# A nanobody against an Actinosynnema anti-sigma-factor antagonist

The target is an anti-sigma-factor antagonist from Actinosynnema.

Target sequence: MWGDRTLSTSTVRVDESVVVLRVRGGVDVATAPVLREALEAARADVVVVDLTGVDFFTSWGIEPLVQSHDRLLDRAGALHLVVTRQIRRVLSSVGLHHVLQMHGSAEAALAAVAEADEWG

Starting nanobody, numbered sequentially along the chain: QVQLQESGGGLVQPGGSLRLSCAASGFTFSLYLMYWVRQAPEKGLEWVSTIMPDGRRKYYKDSVKGRFTVSRDNAKNTLYLQMNSLKPEDAAQYYCATLLMVGTDLEDYRGQGTQVTVSS

The predicted pose of the binder on its target:
Amino acid sequence: MWGDRTLSTSTVRVDESVVVLRVRGGVDVATAPVLREALEAARADVVVVDLTGVDFFTSWGIEPLVQSHDRLLDRAGALHLVVTRQIRRVLSSVGLHHVLQMHGSAEAALAAVAEADEWG
Amino acid sequence: QVQLQESGGGLVQPGGSLRLSCAASGFTFSLYLMYWVRQAPEKGLEWVSTIMPDGRRKYYKDSVKGRFTVSRDNAKNTLYLQMNSLKPEDAAQYYCATLLMVGTDLEDYRGQGTQVTVSS
């Protein structure tokens, strides 16, 4: 049943500095590399990862997200996540709400990104 | 059967040190992140530290950063927490934990805990 478990991603460029990476499907040991590669390919100062289309999320999705977070911070950028209540609960149980910027909607994430730009 | 067994707790004076251990079995330890939580009397569970599967990325609650060190030995299926410069506020039952899939849900598993008491 190899082809029954999928993860798909798509990218929407908001402007020269900001992209939204939309993720749909399930994140597990087999699909985590797809997520990692999509995050690595997203060329922007700020990446908003929209996880609201994810219906199955395992701990295998956590490491790609923290790796992307660290990589963007090293370049003075930022990672923002749009999470479901379930994904927020999982990430918070392991303390990553102190590390990752999480939002309930893409609109909230983009508003936070726009607010940060206004001071500069 | 997933089993997590903490040990190494005890009574220590302020400023002292303890090393907690957690023996894990019933799952492939090296593939999963591990974390420590603690609970003081009449308080909820408090996240302390998280370590990623390969042992390289580590995260700490701000109040323990610089005093506590999390580590793991994947060959021995053992998680550790080295606690230095202990304060009365660190006194709690300490639990090791992980996130595993149960059906479609990600569930946290934790052991019975080990007591750390800090008093002069």

Every structure and every effect on binding described here comes from computation, and none has been measured.

## CDR3 at the start of a target helix

The first step, M101D in CDR3, gives a far better predicted binder. The methionine lies against target loop residues F56 and T58. The aspartate gives up F56, keeps T58 and settles against target S59, where a helix begins, hydrogen bonding to both its backbone and its side chain. Binder L106 now reaches S59 too. A short carboxylate is a classic partner for the exposed amides at the start of a helix, which may explain the gain. This variant becomes the template, the design on which further substitutions are made.

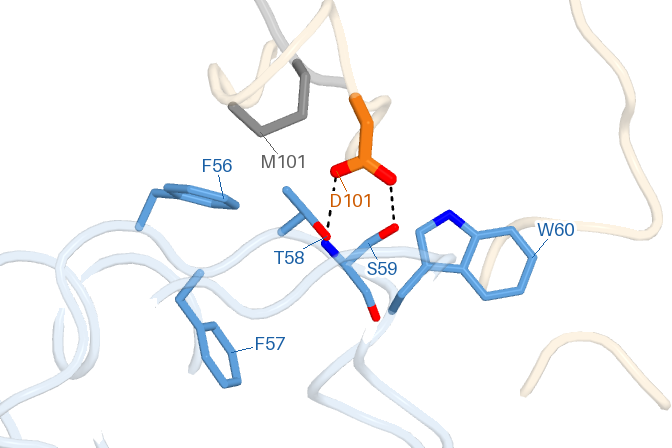
M101D beside target residues F56 to W60, with the old side chain in gray, the new one in orange and the target in blue. These views use one predicted model apiece and draw its polar contacts as dashes; the text counts only contacts that most of the models share.

## The CDRs along the helix bearing E63

Next come L31N in CDR1 and D54S and R57Y in CDR2, which together are expected to help. Residue 31 rests on target W60 either way. D54 holds a negative charge close to target E63, whereas serine offers that glutamate a hydrogen bond. R57 touches target Q67 and forms a salt bridge with D70; tyrosine loses the bridge but lies along E63, V66, Q67 and D70. Both charge relief and broader packing could contribute, and all three substitutions enter the template.

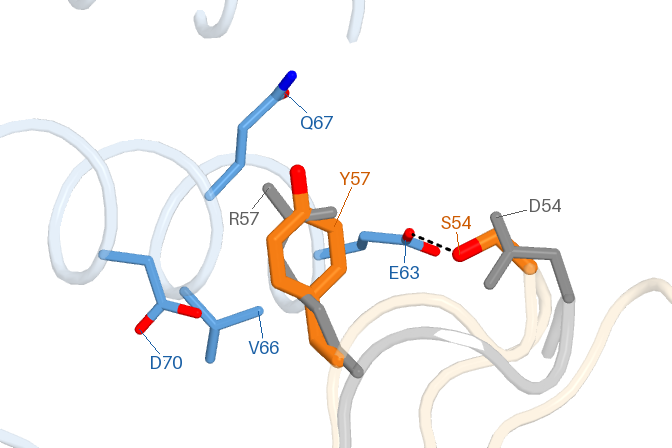
R57Y and D54S with target E63, V66, Q67 and D70.

Combining Y57P in CDR2 with L99I and D101E in CDR3 makes a much poorer predicted binder. Proline retains only target V66 from the tyrosine's footprint, while isoleucine meets target V94 as leucine does. The longer glutamate hydrogen bonds to target T58 in place of S59, and binder L106 also loses S59. The damage plausibly comes from positions 57 and 101, though this step cannot apportion it. The template is unchanged.

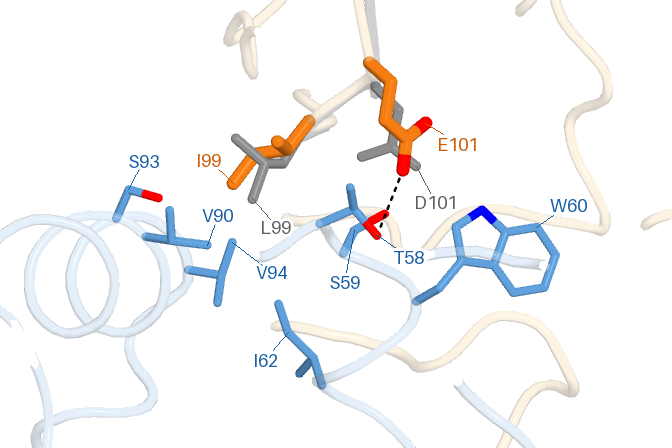
D101E and L99I with target T58, S59, V90, V94 and their neighbours.

On its own, L33F in CDR1 is expected to hurt badly. The leucine sits against target I62 and V94, and with phenylalanine the complex cannot be modelled reliably. The ring may be too large for that space, but there are no trustworthy new contacts to check this against. Leucine stays.

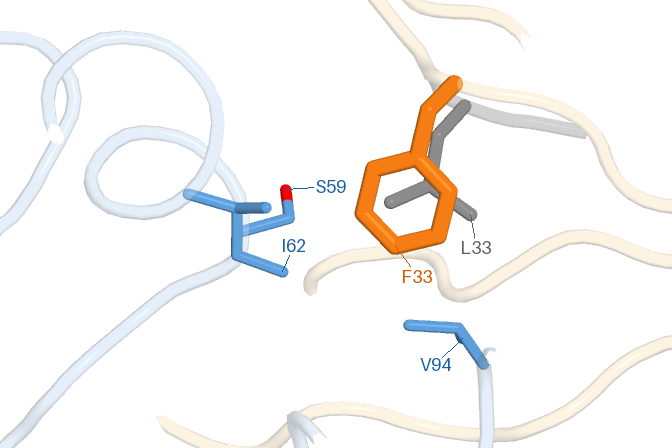
L33F near target S59, I62 and V94.

M52K in CDR2, paired with L106Y in CDR3, also yields a far poorer predicted binder and is set aside. In the template, M52 covers target I62, E63 and V66, and L106 covers T58, S59 and V90. The variant has no dependable binding geometry, so one can only suspect a charge on a partly nonpolar surface, an oversized ring, or both.

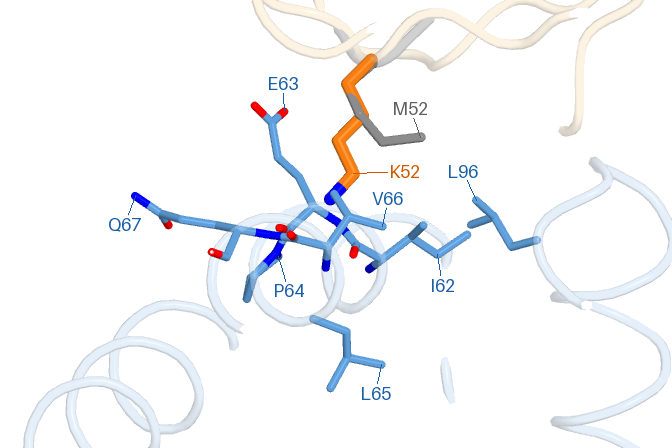
M52K, with the variant superposed on the template's pose, beside target residues including I62, E63, V66 and L96.

## Around target T58 and S59

The step combining S54D, D101M and T104F is expected to hurt severely, and none of the three is kept. Aspartate 54 again faces the like charge of target E63, and methionine 101 trades the hydrogen bonds to S59 for contact with F56. Binder Y57 slips off E63, and L106 off S59. In CDR3, T104 leans on target F56, whereas phenylalanine only grazes F56 and R5. The two returns to starting residues are the likeliest causes.

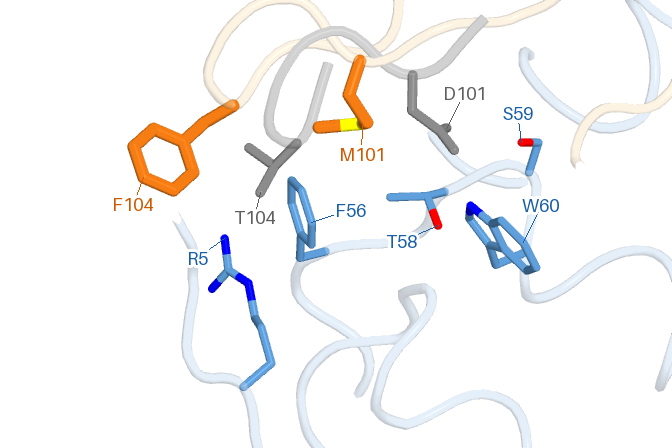
D101M and T104F with target R5, F56, T58, S59 and W60.

With D101N alone, the nanobody is a poorer predicted binder. Asparagine keeps the contact with target T58 and the hydrogen bonds to the backbone and side chain of S59, but no longer packs against that serine. Since amide and carboxylate are nearly the same shape, the charge itself probably matters at this end of the helix. The template retains aspartate.

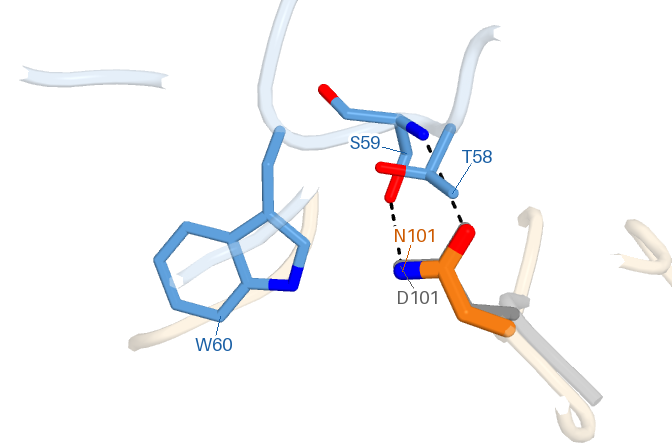
D101N with target T58, S59 and W60.

## The hydrophobic patch and its rim

Y59F in CDR2 and L106V in CDR3 are jointly expected to help, and both join the template. Phenylalanine keeps the ring's contacts with target V66, L96 and V99 while dropping the hydroxyl's hydrogen bond to D70. Valine holds on to target T58 and V90 but lets go of S59. Contacts are only lost here, so they do not explain the improvement.

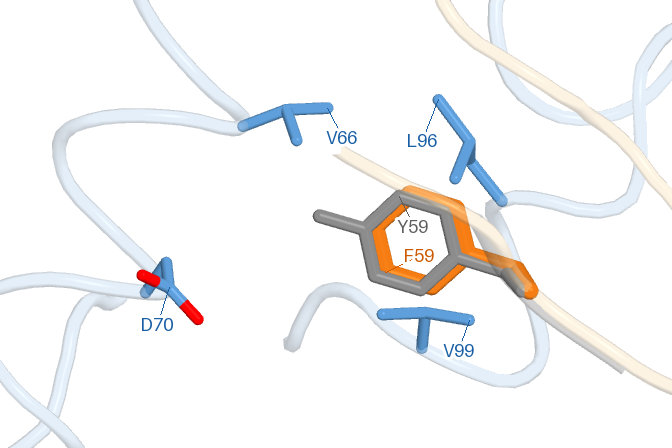
Y59F with target V66, D70, L96 and V99.

Y35V in CDR1 leaves predicted binding about where it was. Valine still touches target V94, as the tyrosine does, although binder V106 loses its contact with V90. The full aromatic ring seems dispensable, but removing it brings no advantage and Y35 remains.

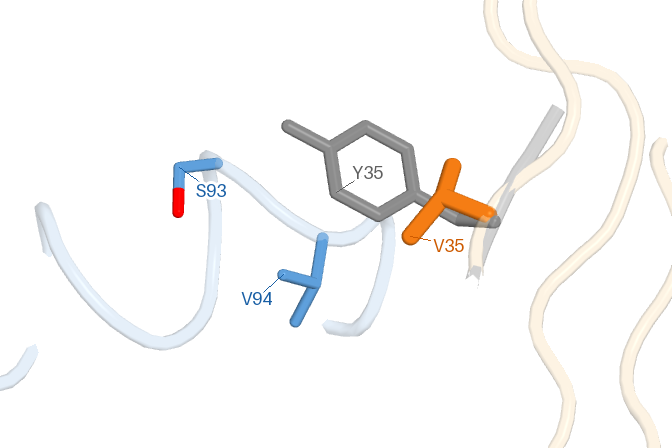
Y35V beside target S93 and V94.

In CDR3, D105Y is expected to make little difference. The aspartate has no persistent partner on the target, and tyrosine merely brushes target Q86. The position appears to lie at the rim, where a larger side chain finds little to bury. The substitution is not adopted.

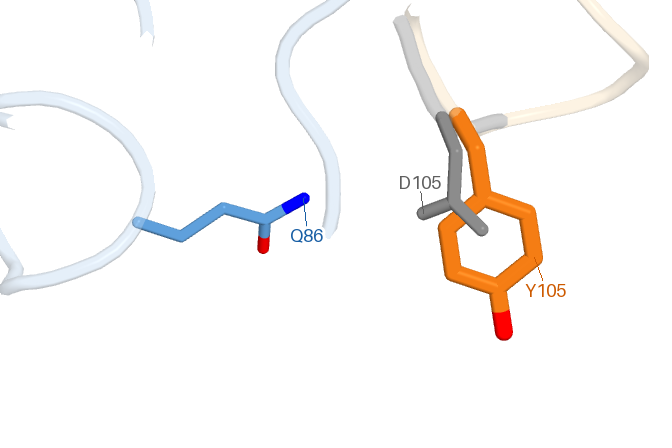
D105Y near target Q86.

Two histidines in CDR3, L99H and V106H, produce a far poorer predicted binder. Residue 99 leaves target V94 to touch V90 and hydrogen bond to S93, while residue 106 loses its hold on T58 and V90. Binder D101, though unaltered, loses target T58 and its hydrogen bonds to S59. A new backbone hydrogen bond between binder S54 and target E63, and contact between binder V102 and target V90, do not compensate. Polar rings in place of these aliphatic side chains seem to reposition the loop, and the template keeps L99 and V106.

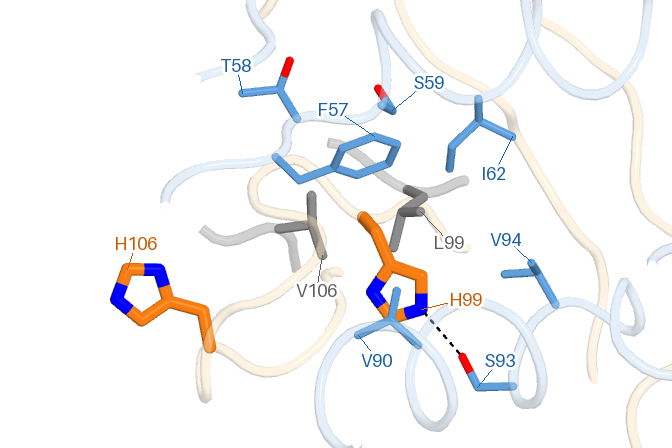
L99H and V106H with target residues including T58, S59, V90, S93 and V94.

D105S is expected neither to help nor to hurt. Like the aspartate, serine makes no lasting contact with the target, which fits a position that is largely exposed to solvent. D105 stays.

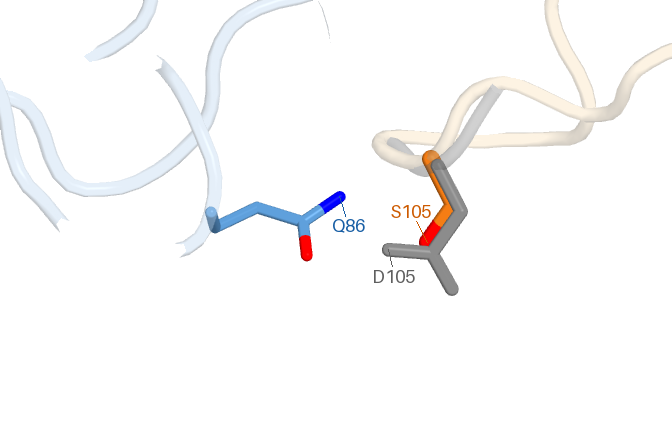
D105S near target Q86.

Making F59Y together with T104Y gives a predicted binder on a par with the template, so neither is carried forward. Tyrosine 59 regains the hydrogen bond to target D70 over the same hydrophobic contacts, and tyrosine 104 rests on target F56 as threonine does. Binder D105 picks up a hydrogen bond to target Q86 and a salt bridge with R89, and V106 reaches S59. The added polar contacts bring no evident gain, perhaps because water competes for them. The result also cautions against crediting the earlier improvement to Y59F alone.

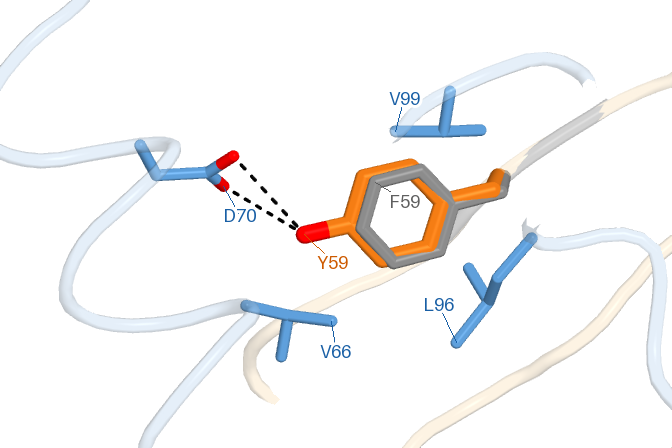
F59Y with target V66, D70, L96 and V99.

## CDR2 opposite target E63

The single substitution M52E is expected to hurt greatly and is discarded. Methionine's packing across target I62, E63 and V66 gives way to a carboxylate close to that of E63. The neighbours suffer as well: binder S54 loses its hydrogen bond to E63, and Y57 its contact with it. Repulsion and the loss of nonpolar cover probably act together.

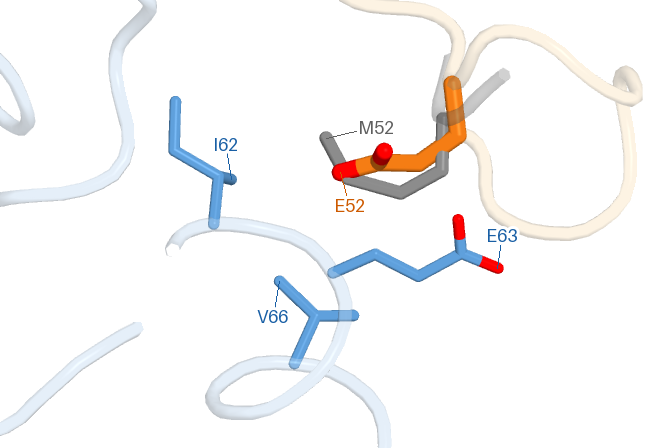
M52E with target I62, E63 and V66.

S54K has essentially no predicted effect, and serine is retained. One might anticipate a salt bridge to target E63, but the lysine finds no stable partner. The serine's hydrogen bond disappears, as does the contact of binder Y57 with E63. That bond therefore seems to be worth little, and any benefit from D54S more likely lies in removing the negative charge.

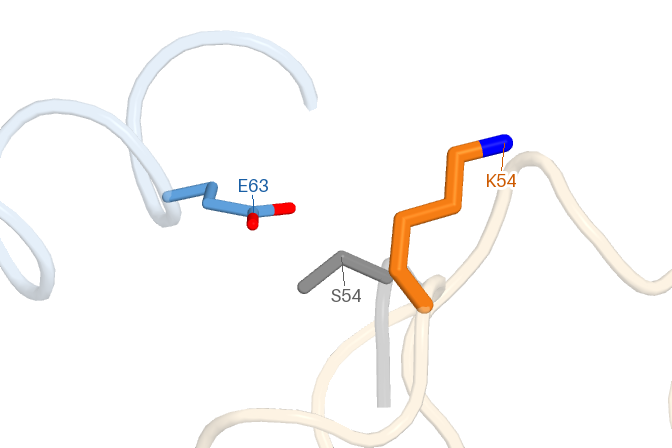
S54K opposite target E63.

## CDR3 along the target's F56 loop

D101E, this time alone, makes a poorer predicted binder and is not kept. In the current template the aspartate hydrogen bonds to target W60 as well as to the backbone and side chain of S59. Glutamate loses all of these and only rests against T58. The charge is the same, so the extra methylene presumably carries the carboxylate past its partners. The larger drop when D101E comes with Y57P and L99I suggests that at least one of those does harm too, although the templates differ.

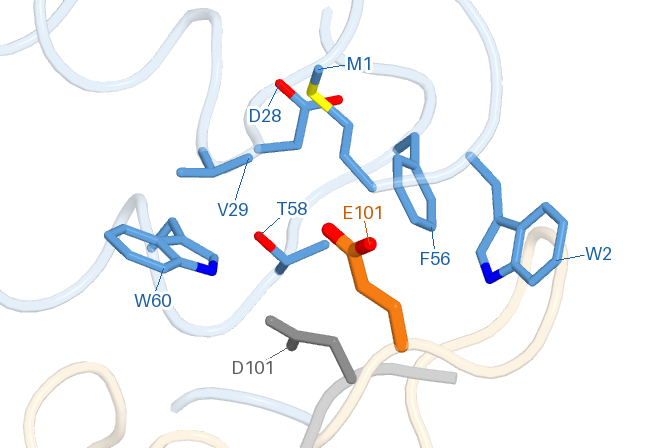
D101E among target residues including W2, F56, T58 and W60.

T104H is expected to leave binding much as it is. Histidine lies against target F56 just as threonine does. Binder D105 again finds target Q86 and R89, and binder V106 reaches target S59, once more without apparent benefit. The template keeps threonine.

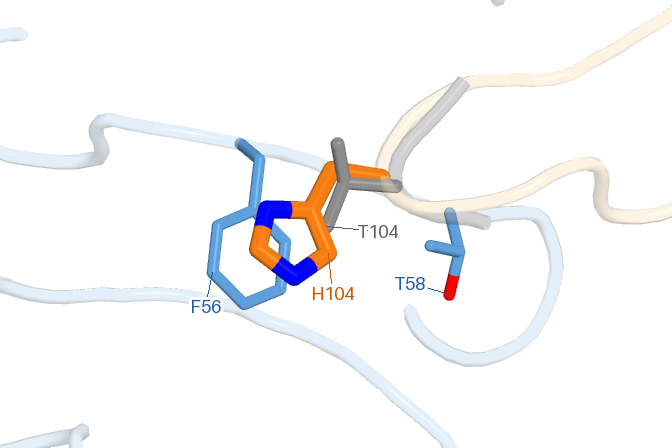
T104H beside target F56 and T58.

Taken together, F59Y, D101M and V106L are expected to hurt a great deal. Tyrosine 59 covers the same target V66, L96 and V99 as phenylalanine, and leucine 106 the same T58 and V90 as valine. Methionine 101, however, lies on target F56 and T58 with no hydrogen bonds to S59 or W60. Given the first step, it probably accounts for much of the loss. The template stands.

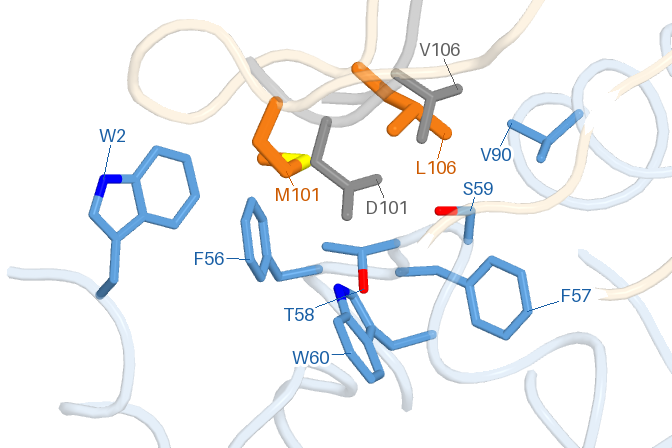
D101M and V106L with target residues including F56, T58, S59, W60 and V90.

With T104F and V106P, the nanobody is about as good a predicted binder as the template. Phenylalanine extends from target F56 to W2 and T58, and proline adds target F57 to the valine's T58 and V90. Binder D101 loses its hydrogen bond to target W60. The wider packing may offset that loss, or neither may matter much, and the substitutions are not adopted.

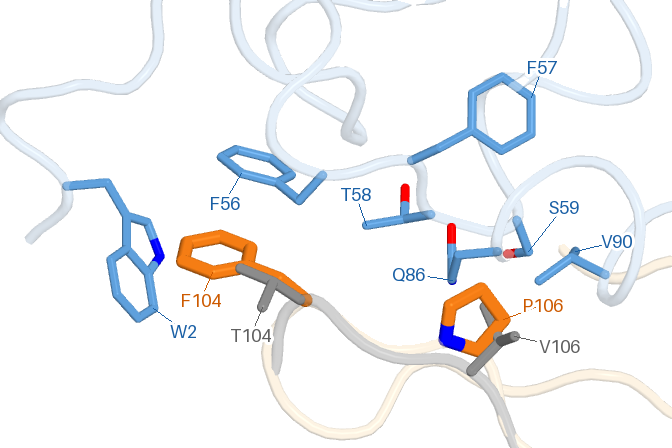
V106P and T104F with target residues including W2, F56, F57, T58 and V90.

## The interface as a whole

The best design overall carries L31N, D54S, R57Y, Y59F, M101D and L106V, and is a far better predicted binder than the starting nanobody, with a confidently modelled interface.

Final sequence: QVQLQESGGGLVQPGGSLRLSCAASGFTFSNYLMYWVRQAPEKGLEWVSTIMPSGRYKFYKDSVKGRFTVSRDNAKNTLYLQMNSLKPEDAAQYYCATLLDVGTDVEDYRGQGTQVTVSS

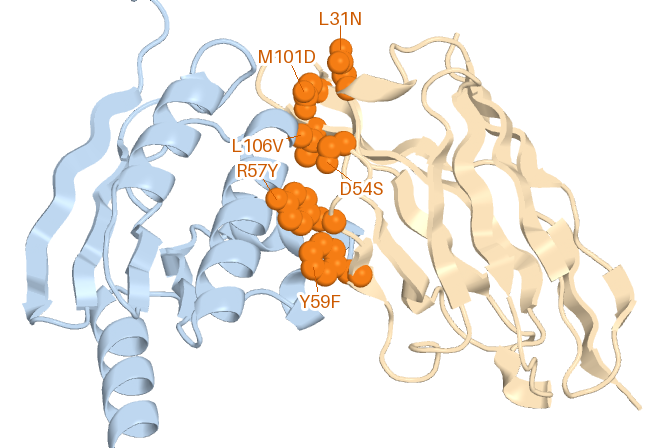
The final complex, with the target in pale blue, the nanobody in pale orange and the side chains that differ from the start as orange spheres.

The predictions most clearly favor aspartate at binder position 101, hydrogen bonded to target S59 and W60 at the start of the helix. Both its charge and its short reach seem to count, since asparagine, glutamate and methionine all fare worse.

They also favor nonpolar cover for the target's hydrophobic patch. Binder L33, Y35, W47 and L99 gather around target V94, whose backbone hydrogen bonds to binder W47 and T50, neither of which is varied here. Methionine at 52 covers target I62 and V66, tyrosine at 57 runs along the helix from E63 to D70, and an aromatic ring at 59 meets V66, L96 and V99. A compact nonpolar residue at 106 suits target T58 and V90. Binder positions 104 and 105 are tolerant, and position 35 accepts valine.

The predictions argue against acidic residues facing target E63, clearly at binder position 52 and probably at 54, and against a bulky ring at 33. Lysine at 52, proline at 57, histidine at 99 and tyrosine or histidine at 106 are suspect too, though each is seen only alongside other substitutions.